The target is a YciI family protein from Alphaproteobacteria: MFIILLKFADKAKAPSLMAGHNTWLQRGFEEGLLLLAGTVKPAAGGALIAHGATREAIEAFVAHDPFVAEGVVTAEILDITPARTDTRLAFLKD

Its binding site combines helical surfaces with neighbouring loops. The starting binder is a nanobody: QVQLQESGGGLVQAGGSLRLSCAASGSISSLGIIGWYRQAPGKQREFVAISYGGTTGYAGSVKGRFTISRDNAKNTVYLQMNSLEPEDTAVYYCNVYRKGRHYWGQGTQVTVSA

Predicted complex (target, then binder):
Amino acid sequence: MFIILLKFADKAKAPSLMAGHNTWLQRGFEEGLLLLAGTVKPAAGGALIAHGATREAIEAFVAHDPFVAEGVVTAEILDITPARTDTRLAFLKD
Amino acid sequence: QVQLQESGGGLVQAGGSLRLSCAASGSISSLGIIGWYRQAPGKQREFVAISYGGTTGYAGSVKGRFTISRDNAKNTVYLQMNSLEPEDTAVYYCNVYRKGRHYWGQGTQVTVSA
Repeated sequence: MFIILLKFADKAKAPSLMAGHNTWLQRGFEEGLLLLAGTVKPAAGGALIAHGATREAIEAFVAHDPFVAEGVVTAEILDITPARTDTRLAFLKD
Repeated sequence: QVQLQESGGGLVQAGGSLRLSCAASGSISSLGIIGWYRQAPGKQREFVAISYGGTTGYAGSVKGRFTISRDNAKNTVYLQMNSLEPEDTAVYYCNVYRKGRHYWGQGTQVTVSA
């Protein structure tokens, strides 16, 4: 599984790119790449959870985010091997 | 259900070129995240190239020599392989990631002789 941290670099560009960013997020859920997207408090950016795709597929997906492409955020991709989960998330060990 | 069929493999001398094709069939309405992977004898499958939208990526060992492309009208993906080296000898696999699933072809053999 992957945790993806989208850290603000040039927040001033965000409003003009927000629609494209939201379309990109929606596609990530529709294609089954994403399990979660959320805001990191306080105002630090966003976080995503992905499961099932290869690292290279996740890297290609993340690079296609208008926020990443235009430097609104930088992305950090954490590759995690799930060791323990709640029963509701046991599929993450698959 | 997506079915993938690779073609274009064969025997080539070092320095030569090959073009691999991957035809997608079945119920796919568009190609998702598309990649090429390869497996040499006794080695694990390794990443070669990936394409998603207008974004492409390559393994360092093939960057500048290999080019991934797609023809959306034909639902086909290509791998142009130039300046082939004996170390490129492997079975090459097409991969599509779509709606939470990886789809793999059967593979095509590429053999590069010195």

The site includes nonpolar target residues such as Leu33, Ala57 and Phe61, along with the acidic Glu30, Glu31 and Glu56. The nanobody meets it with its framework and all three binding loops, CDR1 to CDR3. Numbering is sequential along each chain. Structures and binding changes alike are computed, not measured in the lab.

## Round 1: Tyr52His

Binder Tyr52, in CDR2, rests against target Arg27, Ala60, Phe61 and His64. Introduced into the starting design, Tyr52His produces a predicted loss in binding. No reliable pose emerges, but the smaller, more polar ring may cover this patch poorly. The starting design remains the current lead.

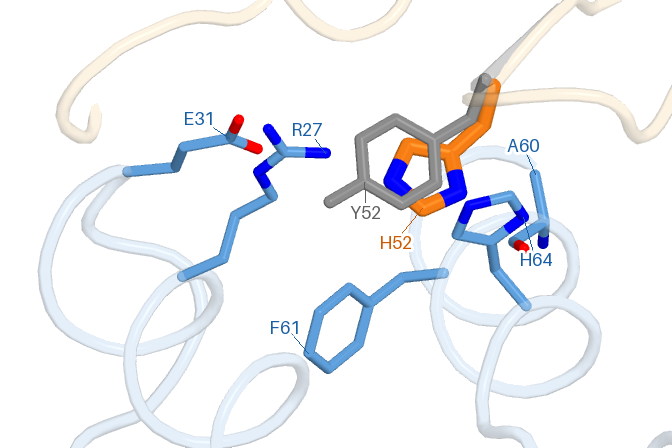
Tyr52His overlaid on the earlier pose, with the old side chain gray, the new one orange and target residues, including Ala60, Phe61 and His64, blue. Throughout, dashed lines are the polar contacts of just the one model drawn; a bond that most other predictions lack is treated as absent in the text.

## Round 2: Tyr97Glu

In CDR3, Tyr97 hydrogen-bonds to the backbone of target Gly32 and lies against Leu33, Gly52 and Ala53. If you make Tyr97Glu, predicted binding goes down. The variant cannot be placed confidently; a charge probably suits this nonpolar spot less than a ring does.

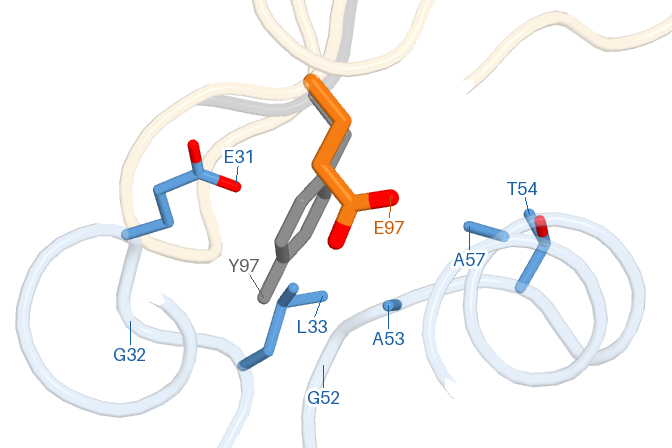
Tyr97Glu overlaid on the earlier pose, near target Gly32, Leu33, Gly52 and Ala53.

## Round 3: Leu31Gly and Tyr97Phe

Leu31, in CDR1, has no steady target contact, while binder Tyr97 bonds to target Gly32. The predicted verdict on Leu31Gly with Tyr97Phe is stabilizing for binding, and both enter the current lead.

Phe97 packs against target Gly32, Leu33, Gly52 and Ala53. Binder Gly31 grazes target Glu31, to which binder Lys99 gains a backbone hydrogen bond. The tyrosine hydroxyl seems dispensable, though this round cannot apportion credit.

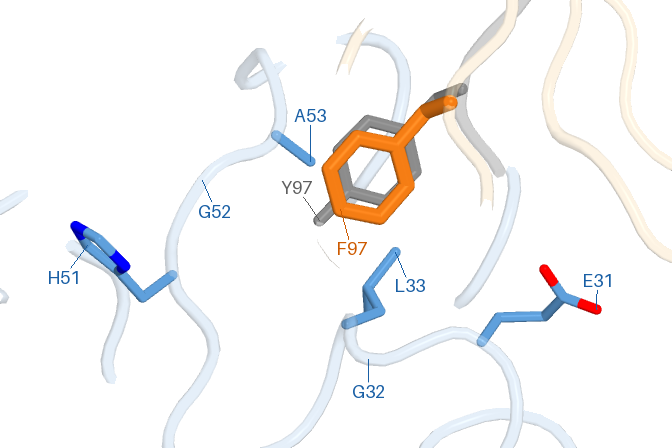
Tyr97Phe among target Gly32, Leu33, Gly52 and Ala53.

## Round 4: Phe97Leu

Binder Phe97 spans two target loops, at Gly32 and Gly52. Phe97Leu, when placed in the current lead, shifts predicted binding very unfavorably. There is no dependable pose, but leucine is also nonpolar, so the ring's size and flatness probably matter.

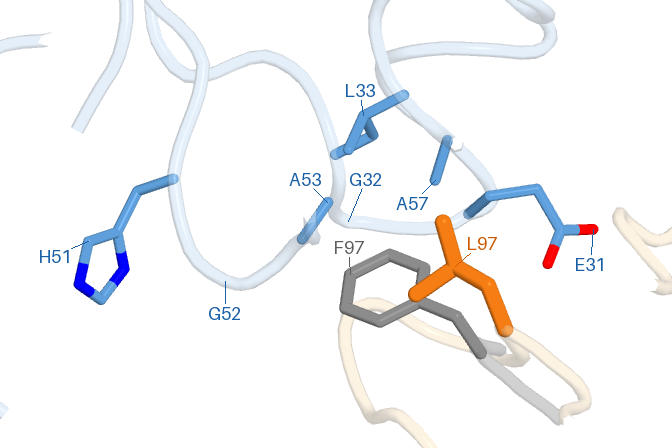
Phe97Leu with target Gly32, Leu33, Gly52 and Ala53.

## Round 5: Phe97Leu and Lys99His

Near Phe97 and its two-loop contact, binder Lys99 hydrogen-bonds to target Glu31 and the backbone of Glu30. Once Phe97Leu and Lys99His are made, the binder is expected to grip far more loosely than the current lead. Its placement is uncertain, and losing the ring could alone account for the drop.

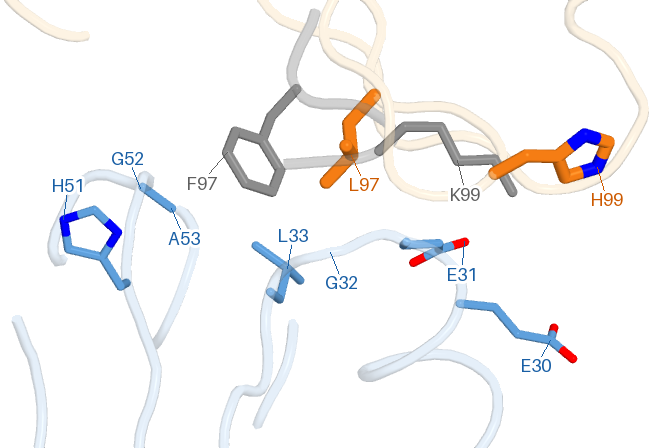
Phe97Leu and Lys99His near target Glu30, Glu31, Leu33 and Gly52.

## Round 6: His102Asn

His102, in CDR3, hydrogen-bonds to the backbone of target Gly52. Introduced into the current lead, His102Asn produces a predicted gain in binding and is kept.

Asn102 only brushes target Gly52, Ala53 and Thr54. In the framework, however, Tyr37 gains a hydrogen bond to target Glu56, and Trp104 settles against target Thr54. The smaller side chain may let the framework seat better.

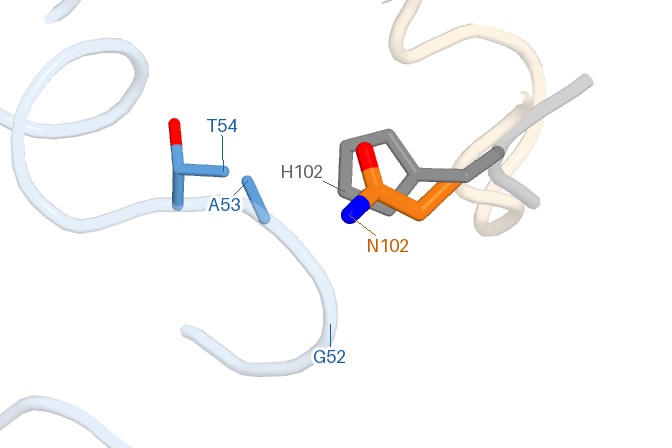
His102Asn beside target Gly52, Ala53 and Thr54.

## Round 7: Gly53Asn and Asn95Asp

Gly53 in CDR2 and Asn95 in CDR3 lightly touch target His64 and Thr54, respectively. If you make Gly53Asn and Asn95Asp, predicted binding goes down sharply, with no trustworthy pose. Lost glycine flexibility or added negative charge facing an acidic site could be responsible; neither mutation is tested alone.

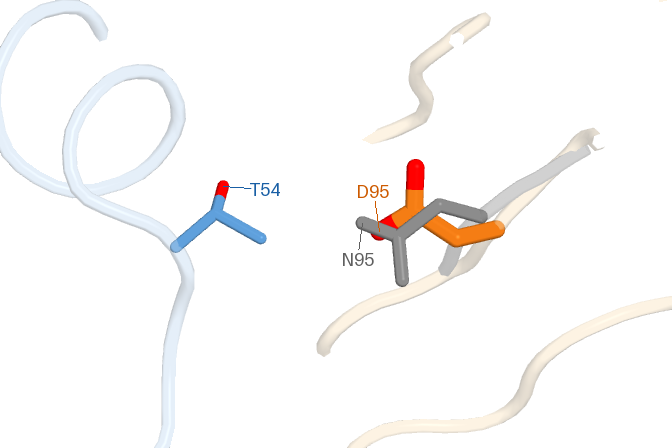
Asn95Asp overlaid on the earlier pose, near target Thr54.

## Round 8: Asn102Asp

Binder Asn102 skims the target loop from Gly52 to Thr54. Asn102Asp is predicted to be strongly destabilizing for binding. Its contacts cannot be assigned, but the shape hardly changes, suggesting that the negative charge or the lost hydrogen-bond donor is to blame.

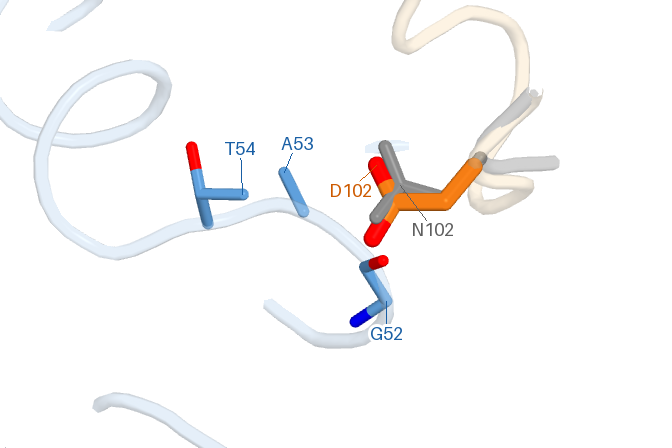
Asn102Asp overlaid on the earlier pose, beside target Gly52, Ala53 and Thr54.

## Round 9: Gly31Pro and Gly100Asn

Binder Gly31 grazes target Glu31, while Gly100 in CDR3 bonds to it backbone to backbone. Gly31Pro and Gly100Asn, placed in the current lead, shift predicted binding unfavorably. Both contacts survive and Asn100 adds packing against target Gly32, so contacts do not explain the loss.

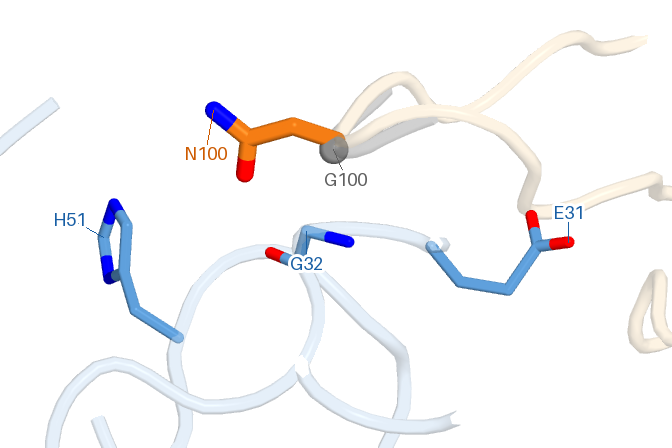
Gly100Asn near target Glu31, Gly32 and His51.

## Round 10: Tyr52Val and Lys99Arg

Binder Tyr52 covers target Ala60, Phe61 and His64, and binder Lys99 bonds to target Glu31. With Tyr52Val and Lys99Arg made, the modelled grip is looser than the current lead's.

Val52 keeps the same neighbours, while Arg99 retains only the backbone-to-backbone bond. Binder Tyr37 and Ile50 both lose target Glu56. Either mutation might have shifted the fit.

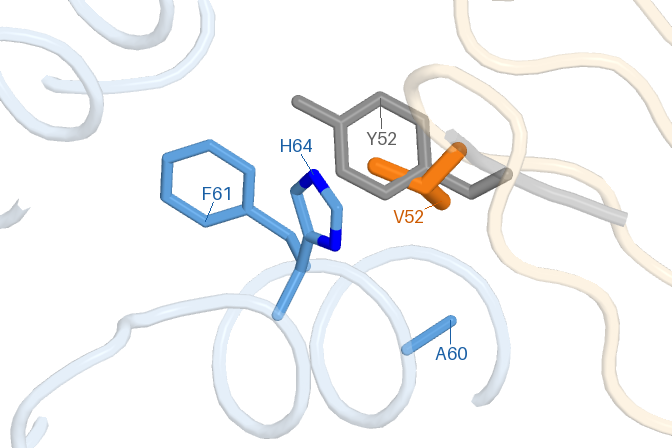
Tyr52Val against target Ala60, Phe61 and His64.

## Round 11: Tyr52Asn

Binder Tyr52 still lies along the target helix bearing Phe61. Introducing Tyr52Asn produces a large predicted loss in binding. No convincing pose results; a small polar amide is probably a poor replacement for a broad aromatic face.

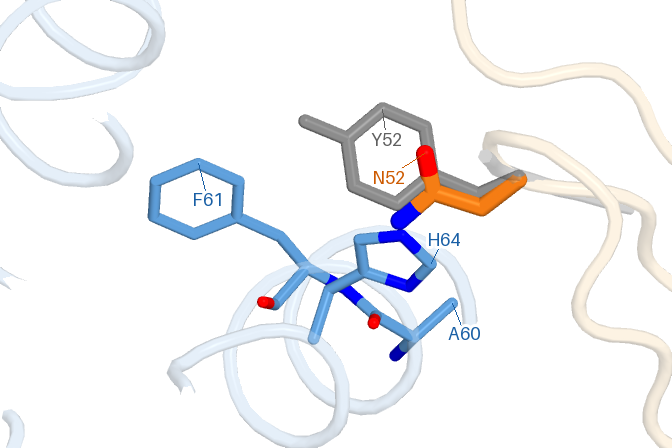
Tyr52Asn overlaid on the earlier pose, with target Ala60, Phe61 and His64.

## Round 12: Gly100Ser

Binder Gly100 pairs with the backbone of target Glu31. If you make Gly100Ser, predicted binding stays about level, and glycine is retained. Binder Ile50 loses touch with target Glu56, but the backbone bond persists, presumably because it needs no particular side chain.

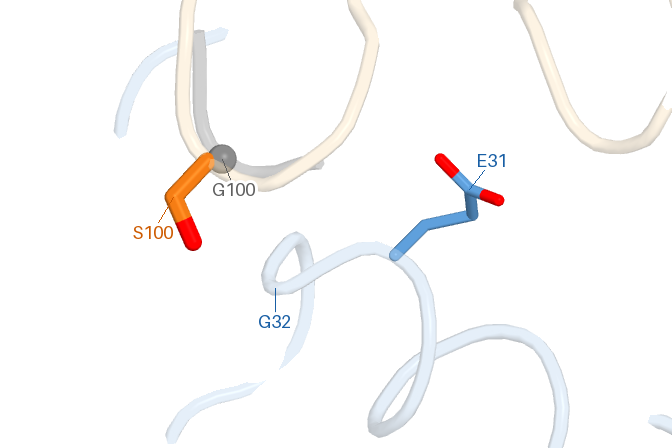
Gly100Ser beside target Glu31 and Gly32.

## Round 13: Lys99His

Binder Lys99 uses its backbone to hold target Glu31. The predicted verdict on Lys99His alone is neutral, leaving the current lead unchanged. Histidine preserves those bonds and adds packing against Glu31, which further implicates Phe97Leu in round 5.

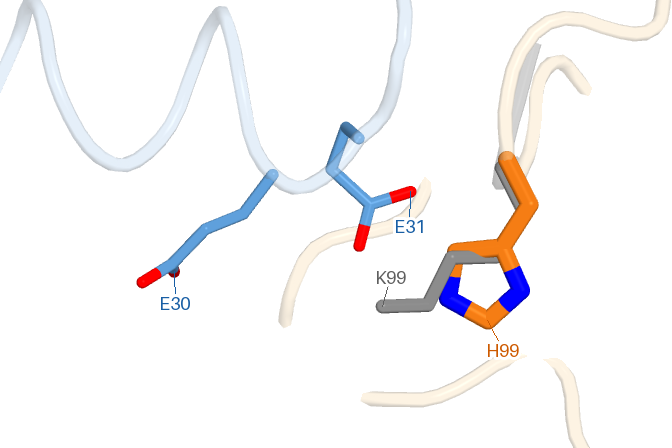
Lys99His near target Glu30 and Glu31.

## Round 14: Phe97Tyr

Binder Phe97 contacts target Gly32, Leu33, Gly52 and Ala53. Phe97Tyr, when placed in the current lead, shifts computed binding unfavorably.

Tyrosine hydrogen-bonds to the backbones of target Gly32 and Leu33, and binder Lys99 gains a salt bridge to target Glu31. These additions do not explain a loss; perhaps stripping water from the hydroxyl costs more than they repay. This reversal supports a contribution from Tyr97Phe in round 3.

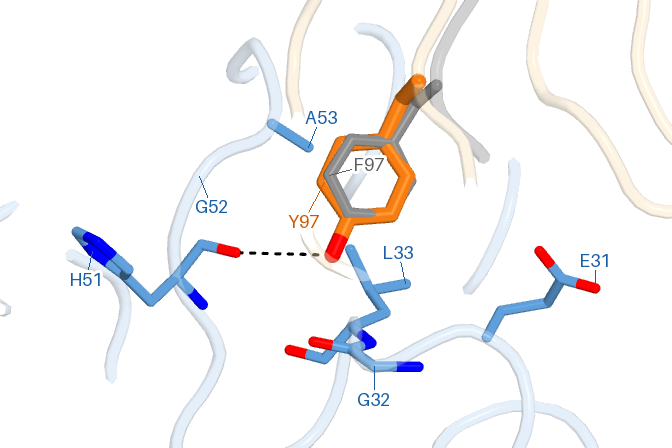
Phe97Tyr among target Gly32, Leu33, Gly52 and Ala53.

## Round 15: Ile50Tyr

Ile50, in CDR2, sits against target Glu56, Ala57 and Ala60. Once Ile50Tyr is made, the binder is expected to grip more loosely. Tyrosine keeps only Ala60, and binder Tyr37 loses its bond to target Glu56, suggesting that the ring is too bulky here.

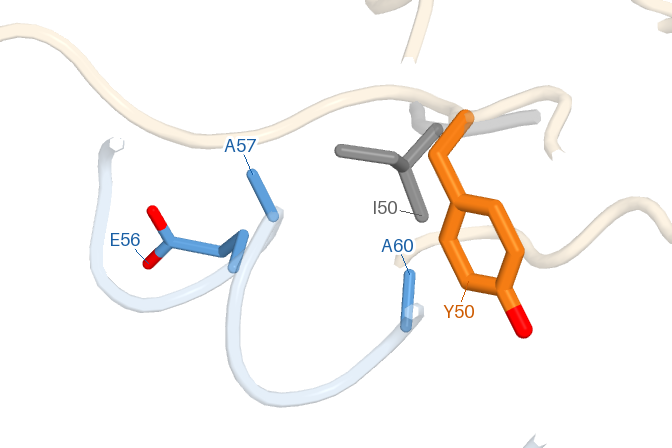
Ile50Tyr with target Glu56, Ala57 and Ala60.

## Round 16: Gly100Ala

Binder Gly100 meets target Glu31 through backbone atoms. Introducing Gly100Ala produces no net change in predicted binding, and it is not adopted. Alanine keeps the bond and touches target Gly32, so there appears to be room for a small side chain.

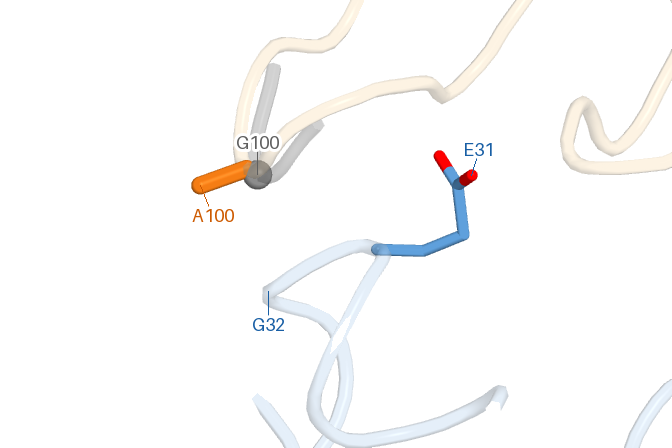
Gly100Ala beside target Glu31 and Gly32.

## Round 17: Lys99Val

Binder Lys99 is positively charged and bonds to acidic target Glu31. If you make Lys99Val, predicted binding stays put, as does the current lead. Valine forms the same backbone bonds, suggesting that the charge contributes little.

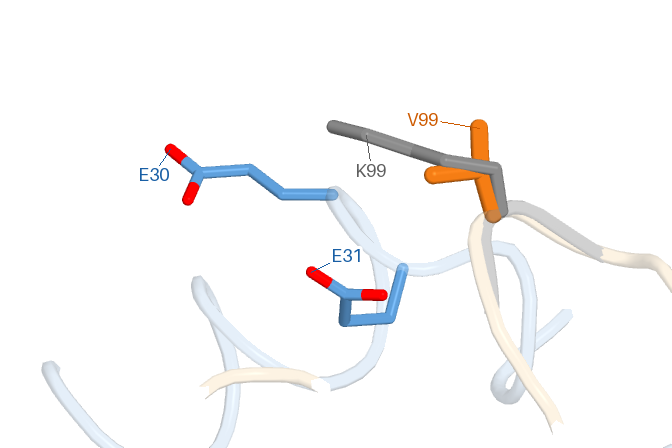
Lys99Val near target Glu30 and Glu31.

## Round 18: Ile33Leu

Ile33, in CDR1, rests on target Ala57. Ile33Leu is predicted to be stabilizing for binding and joins the current lead. Leucine reaches target Leu33 as well as Ala57, although binder Lys99 loses a backbone bond to target Glu31. Moving the side chain's branch outward probably improves the nonpolar fit.

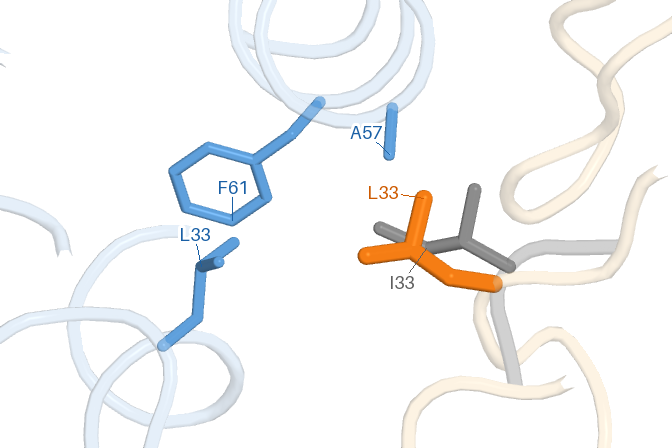
Binder Ile33Leu with target Leu33, Ala57 and Phe61.

## Round 19: Tyr52Ile

Binder Tyr52 again covers target Ala60, Phe61 and His64. Tyr52Ile, placed in the current lead, shifts predicted binding unfavorably. Isoleucine touches the same residues, but binder Tyr37 loses its bond to target Glu56. Nonpolar character alone apparently cannot replace tyrosine's shape.

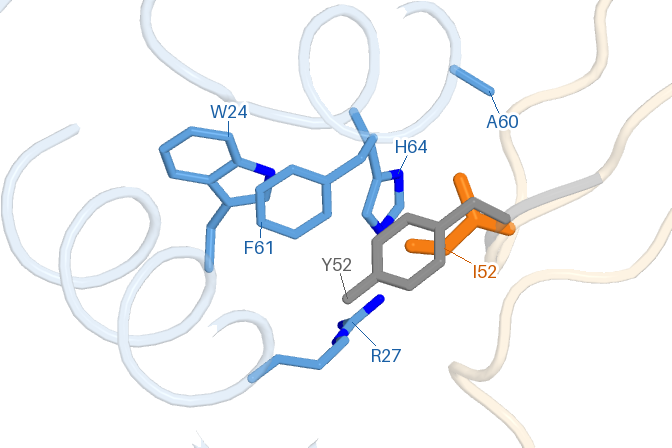
Tyr52Ile near target Trp24, Arg27, Ala60, Phe61 and His64.

## What the target wants

The best design carries Leu31Gly, Ile33Leu, Tyr97Phe and His102Asn: QVQLQESGGGLVQAGGSLRLSCAASGSISSGGLIGWYRQAPGKQREFVAISYGGTTGYAGSVKGRFTISRDNAKNTVYLQMNSLEPEDTAVYYCNVFRKGRNYWGQGTQVTVSA

Its predicted binding is far better than the starting design's, with moderate confidence in the modelled interface.

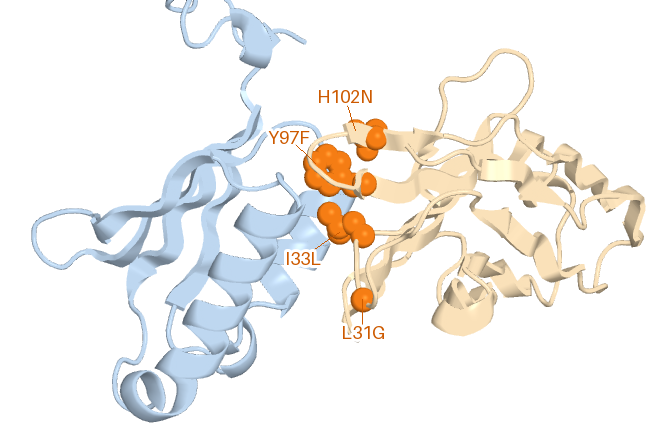
The final complex, with the target pale blue, the binder pale orange and mutated side chains as orange spheres.

The predictions favor a closely fitted, largely nonpolar core: binder Phe97 across the two target loops, Tyr52 on the helix, and aliphatic Leu33 and Ile50 around target Ala57. At binder position 102 they favor neutral asparagine, which finally bonds to the backbone of target Gly52. Framework Tyr37 bonds to target Thr54 and Glu56, and several variants predicted to be weaker lose the latter bond. Binder positions 99 and 100 hold target Glu31 mainly through backbone and tolerate several side chains.

The predictions argue against acids at binder positions 97 and 102, smaller replacements for the rings at 52 and 97, a hydroxyl on the ring at 97, and a bulky ring at 50.